How does an antibody grip a surface crowded with charge? This site on ribose 5-phosphate isomerase from Clostridium is rich in carboxylates, with a few basic and nonpolar side chains among them. Covering a charged group strips away its water, a cost the binder must repay with suitable partners.

Target: MFIKNDYEKIIEAICAIKGIREEELVKILEDKNCRYLMFFLMKKYNCLDVNRLNEDFYIKNKRIVTYGIKKAEEKLLINRDFRAMYFKTQKIIEQMK

Starting antibody Fv: VH: DVQLQESGPSLVKPSQTLSLTCSVTGDSISSNRWSWIRKFPGNRLEYMGYVGYDGSAYYNPSLKSRISITRDTSKNQYYLDLNSVTTEDTATYYCANFRLSYWGQGTLVTVSA VL: DIVLTQSPATLSVTPGNSVSLSCRASQSVSFILHWYQQKSHESPRLLIKAASDLESGIPSRFSGSGSGTDFTLSINSVETEDFGMYFCQQSYEGPSTFGGGTKLEIK

In silico complex, binder last:
Amino acid sequence: MFIKNDYEKIIEAICAIKGIREEELVKILEDKNCRYLMFFLMKKYNCLDVNRLNEDFYIKNKRIVTYGIKKAEEKLLINRDFRAMYFKTQKIIEQMK
Amino acid sequence: DVQLQESGPSLVKPSQTLSLTCSVTGDSISSNRWSWIRKFPGNRLEYMGYVGYDGSAYYNPSLKSRISITRDTSKNQYYLDLNSVTTEDTATYYCANFRLSYWGQGTLVTVSA
Amino acid sequence: DIVLTQSPATLSVTPGNSVSLSCRASQSVSFILHWYQQKSHESPRLLIKAASDLESGIPSRFSGSGSGTDFTLSINSVETEDFGMYFCQQSYEGPSTFGGGTKLEIK
């Protein structure tokens, strides 16, 4: 059994919540709240990696990531559904080995 | 820069296991997802699968029961094993990163008696 | 599996002229469609990623467009080193699939 890093755990948790197969992880980009949450959790767990984000999601511009994190922080304060998704996702991540 | 190189036998008999190694330099094996692709005679390309950051793998369903993709982080290598081969598995085999922006040179594997 | 249909199968062109290569998907692949060149005795070379994003080191005479099901690779002012095979690939829906290729040859 291999130890998963936090970057991979975050992607898997979001995929699990949204019913996205792991080999189709690029579909996370289709839901902007999933993108914002993904970037926020990567910052929170200190695993933002521009090269990995470019490889997995074709993201070239750091400002897309920074903007997404800001939007996630705003939504955590004011959006009940976004908070629910965050806590559900975080719980799944914390249960991973 | 990242470089990939395939190695392994060029001839395999039917019913045997085809085993290939991809050696990676210029990047850590744990820093990417790593793919195997093959090209059949007649210019048909097939994506075979990948091994992920944690060593877990995804396989093309057409190969699921016969394929294994593994890695060894200490050697900076990853591997293809394809069981129970037939002449239809004759192809040039490539290793590549997940985005397919870096490719090995390719190795022709012929399956014949 | 998503089928990618490339047309034409063979495209003859005089160097200096411009060409367009077509890739049509059997269902939407969003923008997750990539283009490769493969010359004789070489490995495939990524040209365009994510429909329109030019890969580093690829000449600007190459460009890509399209989304959903219809995609185009354009080569402005074809040069002699451009002749060879061109493949499209989708990585939106598993398993990832490739088109059958277009051979670009000298007229």

Every statement about binding here rests on calculation, with structures and outcomes alike computed rather than measured. H: and L: mark the heavy and light chains, target residues have no prefix, and numbering is sequential along each chain. Each candidate is compared with the parent, the best design so far.

## Candidate 1

What do H:Y53K and H:D54Y do in CDR-H2?

Prediction: Affinity is about unchanged, and the parent stays. H:K53 trades packing on Y7, E8 and R52 for a salt bridge to E8, but sits near the positive R52. H:Y54 removes repulsion from E8 and E12 while giving up the K4 salt bridge. Gains and losses may cancel.

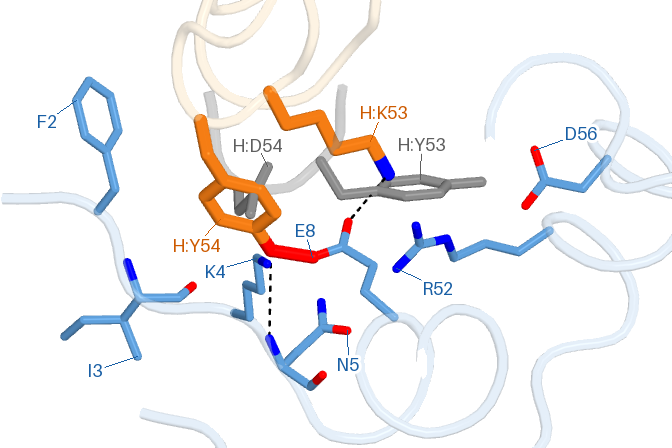
H:D54Y and H:Y53K near K4, E8 and R52, with old side chains gray, new ones orange and target residues blue. The close-ups each come from a single predicted structure, whose polar contacts are dashed; the text goes by what most predictions agree on, which may be fewer bonds.

## Candidate 2

How do H:Y53W and L:Y92D fare?

Prediction: The calculation strongly disfavors them and finds no reliable binding arrangement. Tryptophan may crowd the space by E8 and R52, while aspartate would put negative charge where L:Y92, in CDR-L3, hydrogen-bonds to E30. Neither change is kept.

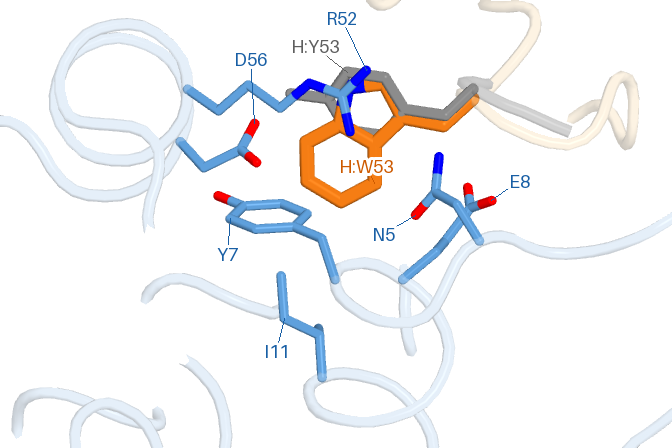
H:Y53W laid onto the parent's pose, near Y7, E8 and R52.

## Candidate 3

What about H:D54W with L:E93D?

Prediction: The modelled interaction gets much weaker, with no dependable pose, so the parent remains. Tryptophan cannot reproduce the H:D54 salt bridge to K4, and the shorter L:D93 might not reach K27. Both explanations are conjecture.

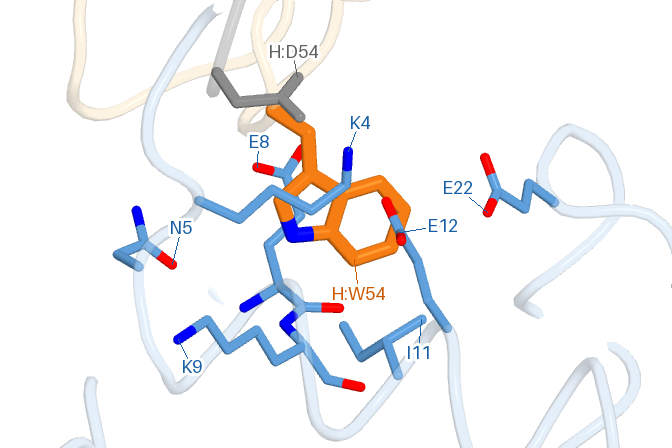
H:D54W laid onto the parent's pose, near K4, E8 and E12.

## Candidate 4

What follows from H:Y53F and H:Y58P?

Prediction: Affinity hardly moves, and the parent is retained. Lacking the hydroxyl, H:F53 loses the D56 hydrogen bond and packs only on E8. Proline merely grazes E23, where H:Y58 rests in the parent. These lost contacts do not explain the even result.

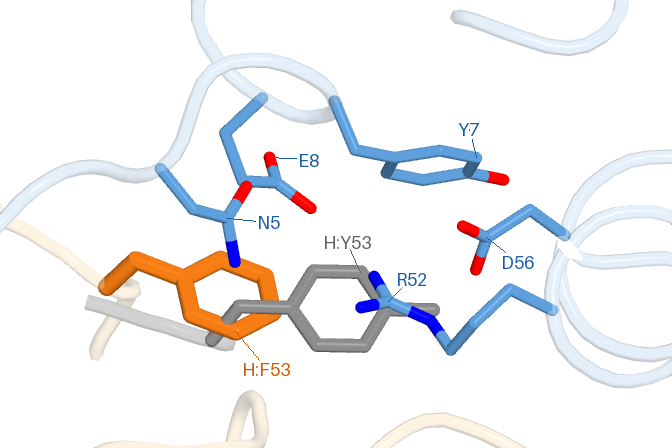
H:Y53F beside Y7, E8, R52 and D56.

## Candidate 5

Suppose two tyrosines become leucines, H:Y58L and L:Y92L?

Prediction: The pair is disfavored by the calculation and dropped. H:L58 lies against E22 and E23, but L:L92 keeps only the K27 contact, losing both packing and a hydrogen bond with E30. That loss is a plausible cause.

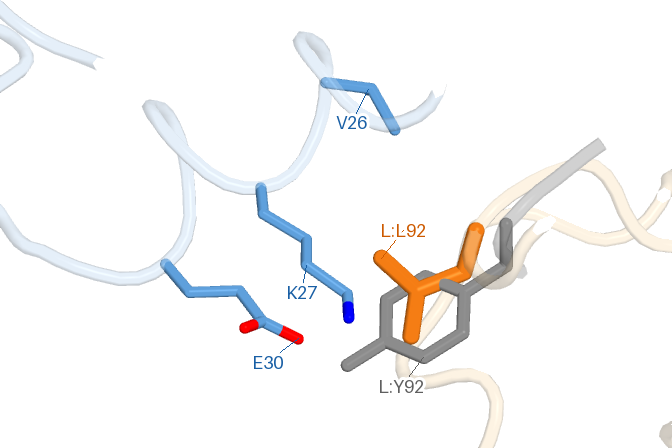
L:Y92L beside V26, K27 and E30.

## Candidate 6

What happens with H:F98W in CDR-H3 and L:D53E in CDR-L2?

Prediction: Affinity is higher, and this becomes the parent. H:F98 only brushes E55 and D56, whereas the larger tryptophan reaches L25, a nonpolar partner. L:E53 still packs on K60 but loses the salt bridge, so the new hydrophobic contact seems the likelier benefit.

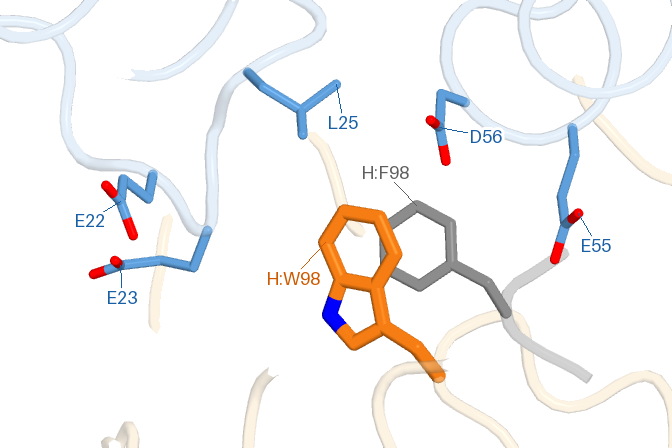
H:F98W among L25, E55 and D56.

## Candidate 7

Where do H:Y53H and L:G94A lead?

Prediction: The modelled interaction gets stronger, and both changes carry forward. Histidine gives up R52 but hydrogen-bonds to E8. In CDR-L3, alanine keeps the backbone hydrogen bond to E24 and adds packing on E23 and E24. L:E53 also gains a hydrogen bond to N54, while H:R33 loses its salt bridge to D56. Either change could be responsible.

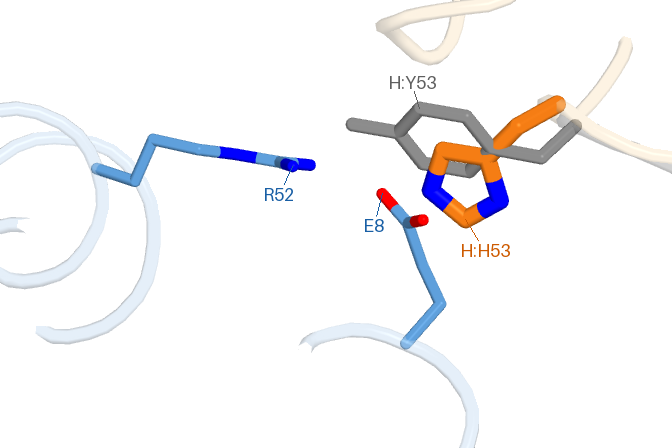
H:Y53H beside E8 and R52.

## Candidate 8

How does the trio H:D54E, L:I32S and L:A94P behave?

Prediction: Affinity is far lower, no pose is trustworthy, and the parent stands. Proline lacks the backbone NH that may bond to E24. Serine removes the bulk that L:I32, in CDR-L1, sets against V26 and Y58. Glutamate might bring its charge nearer E12. Their effects cannot be separated.

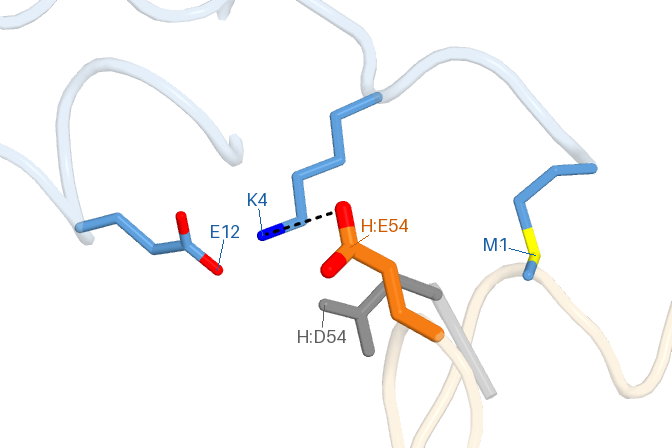
H:D54E near M1, K4 and E12.

## Candidate 9

What comes of H:G52S, H:H53L and L:E93T?

Prediction: The calculation favors this candidate, making it the parent. Serine hydrogen-bonds to E22, where glycine has no lasting contact. Leucine exchanges the E8 hydrogen bond for packing on F2 and E8, and threonine surrenders the K27 salt bridge. H:R33 now forms salt bridges with E8 and E22, and H:Y50 hydrogen-bonds to E22. This network plausibly repays the cost of covering those acids.

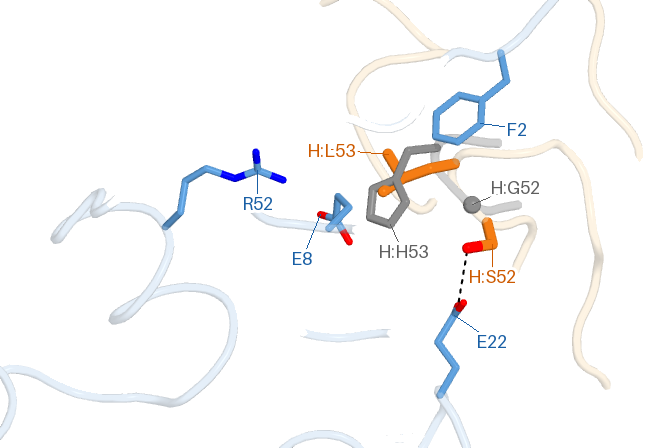
H:H53L and H:G52S near F2, E8 and E22.

## Candidate 10

What if phenylalanine takes two places, through H:L53F and H:W98F?

Prediction: The modelled interaction weakens, so the parent is kept. H:F53 holds E8 but loses F2, and H:F98 only skims L25. Reduced packing on these nonpolar residues probably matters, though the share of each is unknown.

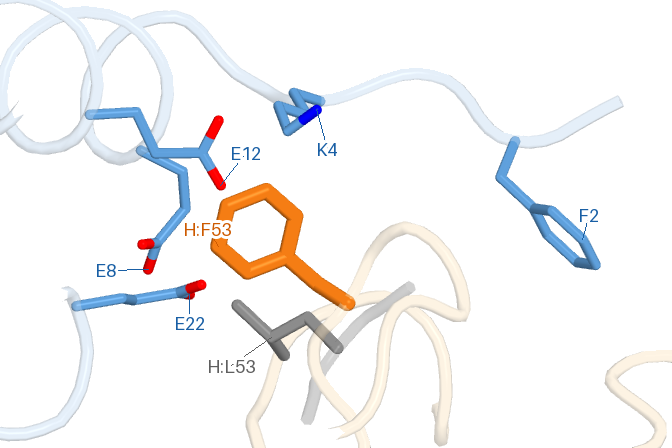
H:L53F near F2, E8 and E22.

## Candidate 11

Do H:Y58Q and L:T93I shift the balance?

Prediction: Affinity is much the same, and the parent stays. Glutamine keeps the packing on E23 but not E22, and isoleucine, like threonine, scarcely meets E24 or K27. Both positions appear tolerant.

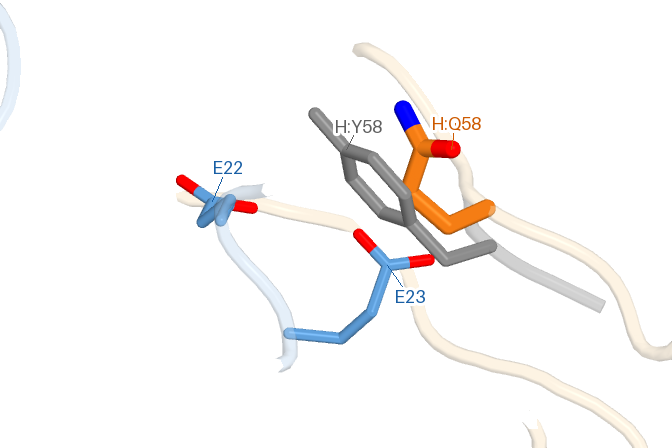
H:Y58Q beside E22 and E23.

## Candidate 12

What is the effect of L:I32V, L:S91Y and L:Y92E?

Prediction: Affinity is much lower, and none is adopted. Valine preserves packing on V26 and Y58, and position L:91 makes little contact before or after. L:E92 still meets K27 but replaces the hydrogen bond to E30 with like-charge repulsion, making it the leading suspect.

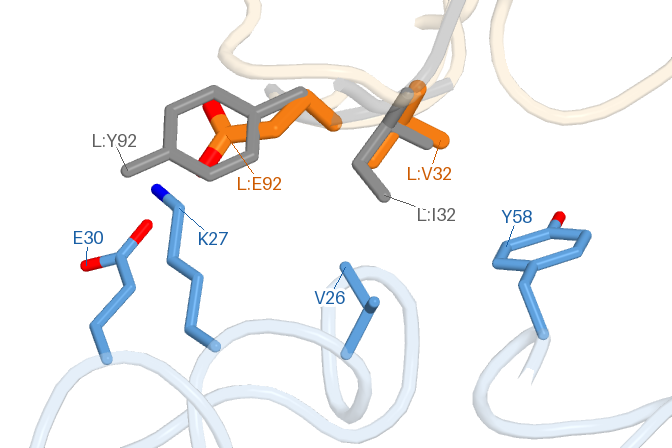
L:Y92E and L:I32V near V26, K27, E30 and Y58.

## Candidate 13

How do H:S52R, H:R99L and L:A94M play out?

Prediction: The calculation disfavors them, leaving the parent in place. H:R52 gains salt bridges to E22 and E23, and L:M94 adds a backbone hydrogen bond to R21. In CDR-H3, however, H:R99 packs on E55, D56 and Y58, hydrogen-bonding to the acids' backbone and to Y58. Leucine hardly engages them, a loss that may outweigh the gains.

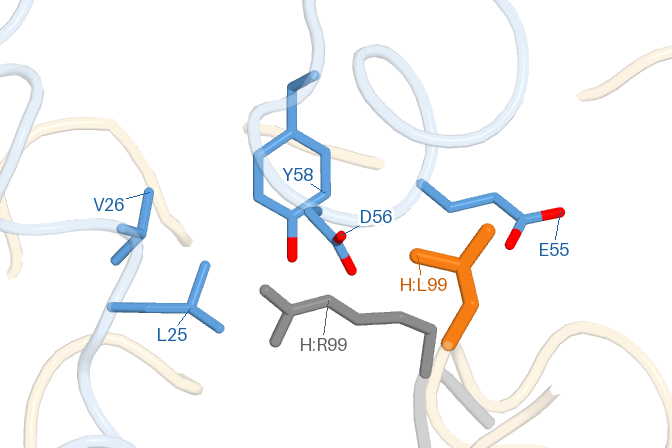
H:R99L near E55, D56 and Y58.

## Candidate 14

What should we expect of H:Y50P and L:E53S?

Prediction: The modelled interaction gets weaker, and the parent continues. Proline loses the tyrosine's hydrogen bond to E22 and its packing on E22 and E23. Serine, probably too short, loses N54 and barely reaches K60. Either loss could account for the result.

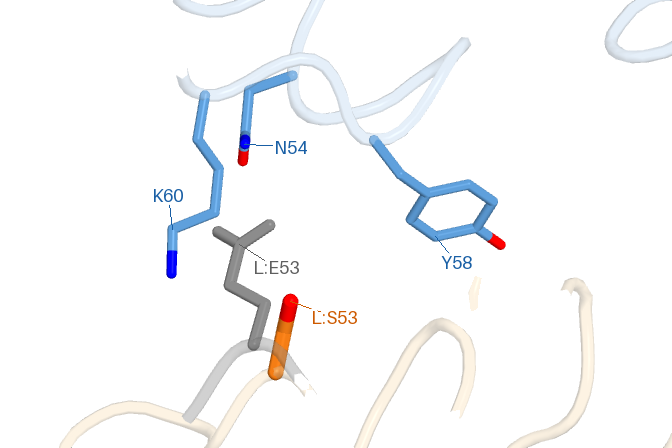
L:E53S near N54, Y58 and K60.

## Candidate 15

And H:L53Y together with L:T93V?

Prediction: Affinity is lower, so both are set aside. Valine, like threonine, makes little contact. Tyrosine leaves F2 and hydrogen-bonds to R52, while H:R33 swaps E8 and E22 for D56, and H:Y50 loses its hydrogen bond to E22. Disturbing that network is the likely cost.

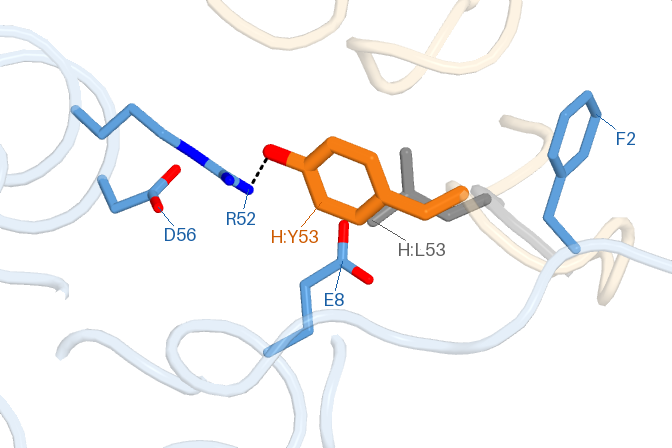
H:L53Y near F2, E8, R52 and D56.

## Candidate 16

What do H:S52N and H:R99Y bring?

Prediction: They are disfavored by the calculation, and the parent holds. Asparagine keeps the E22 hydrogen bond, but H:Y50 and H:Y58 lose contact with E22. H:Y99 packs on E55 and D56 and hydrogen-bonds to D56, yet misses Y58. Both regions may contribute.

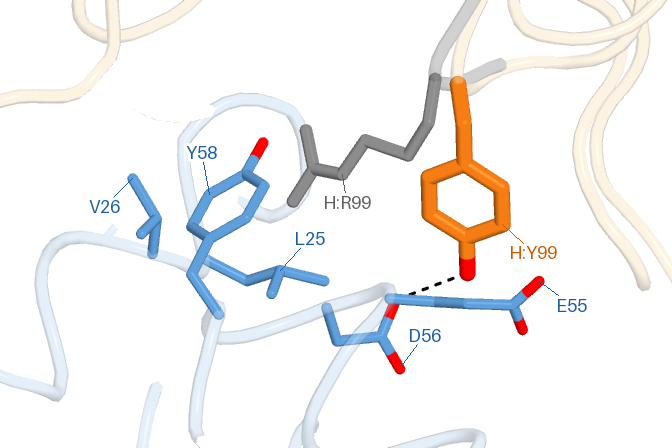
H:R99Y near E55, D56 and Y58.

## The resulting design

Candidate 9 is the best overall, with a confidently modelled interface and much higher predicted affinity than the start. It carries H:G52S, H:Y53L, H:F98W, L:D53E, L:E93T and L:G94A.

Final sequence: VH: DVQLQESGPSLVKPSQTLSLTCSVTGDSISSNRWSWIRKFPGNRLEYMGYVSLDGSAYYNPSLKSRISITRDTSKNQYYLDLNSVTTEDTATYYCANWRLSYWGQGTLVTVSA VL: DIVLTQSPATLSVTPGNSVSLSCRASQSVSFILHWYQQKSHESPRLLIKAASELESGIPSRFSGSGSGTDFTLSINSVETEDFGMYFCQQSYTAPSTFGGGTKLEIK

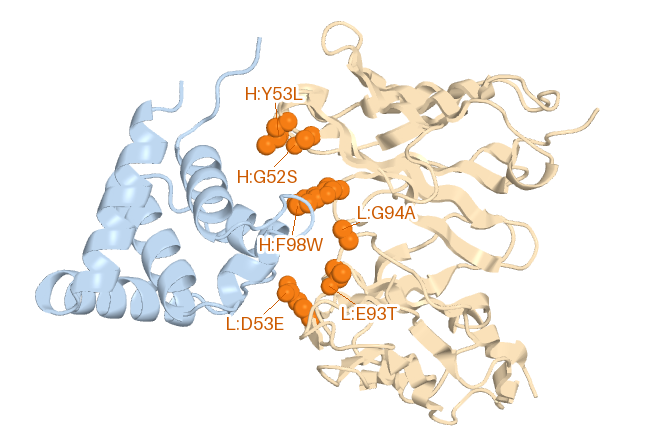
The final complex, with the target pale blue, the binder pale orange and side chains that differ from the start as orange spheres.

## What does this target want?

Since changes always come in groups, preferences at single positions are inferences. The predictions favor meeting the acids with positive charge and hydrogen-bond donors: H:R33 at E8 and E22, the hydroxyls of H:Y50 and H:S52 at E22, and L:Y92 at E30. H:R99 suits the E55, D56 and Y58 patch.

They also favor covering nonpolar surface, with H:L53 on F2, H:W98 on L25, and an aliphatic side chain at L:32 against V26 and Y58. Alanine at L:94 adds packing while preserving the backbone bond to E24, and glutamate at L:53 reaches N54 and K60. H:58 and L:93 seem more forgiving.

The calculations argue against an acid at L:92, proline at H:50 or L:94, replacing H:R99 with leucine or tyrosine, and trading H:L53 for phenylalanine or tyrosine. They favor pairing complementary charges with close packing, since a new salt bridge alone does not ensure higher predicted affinity.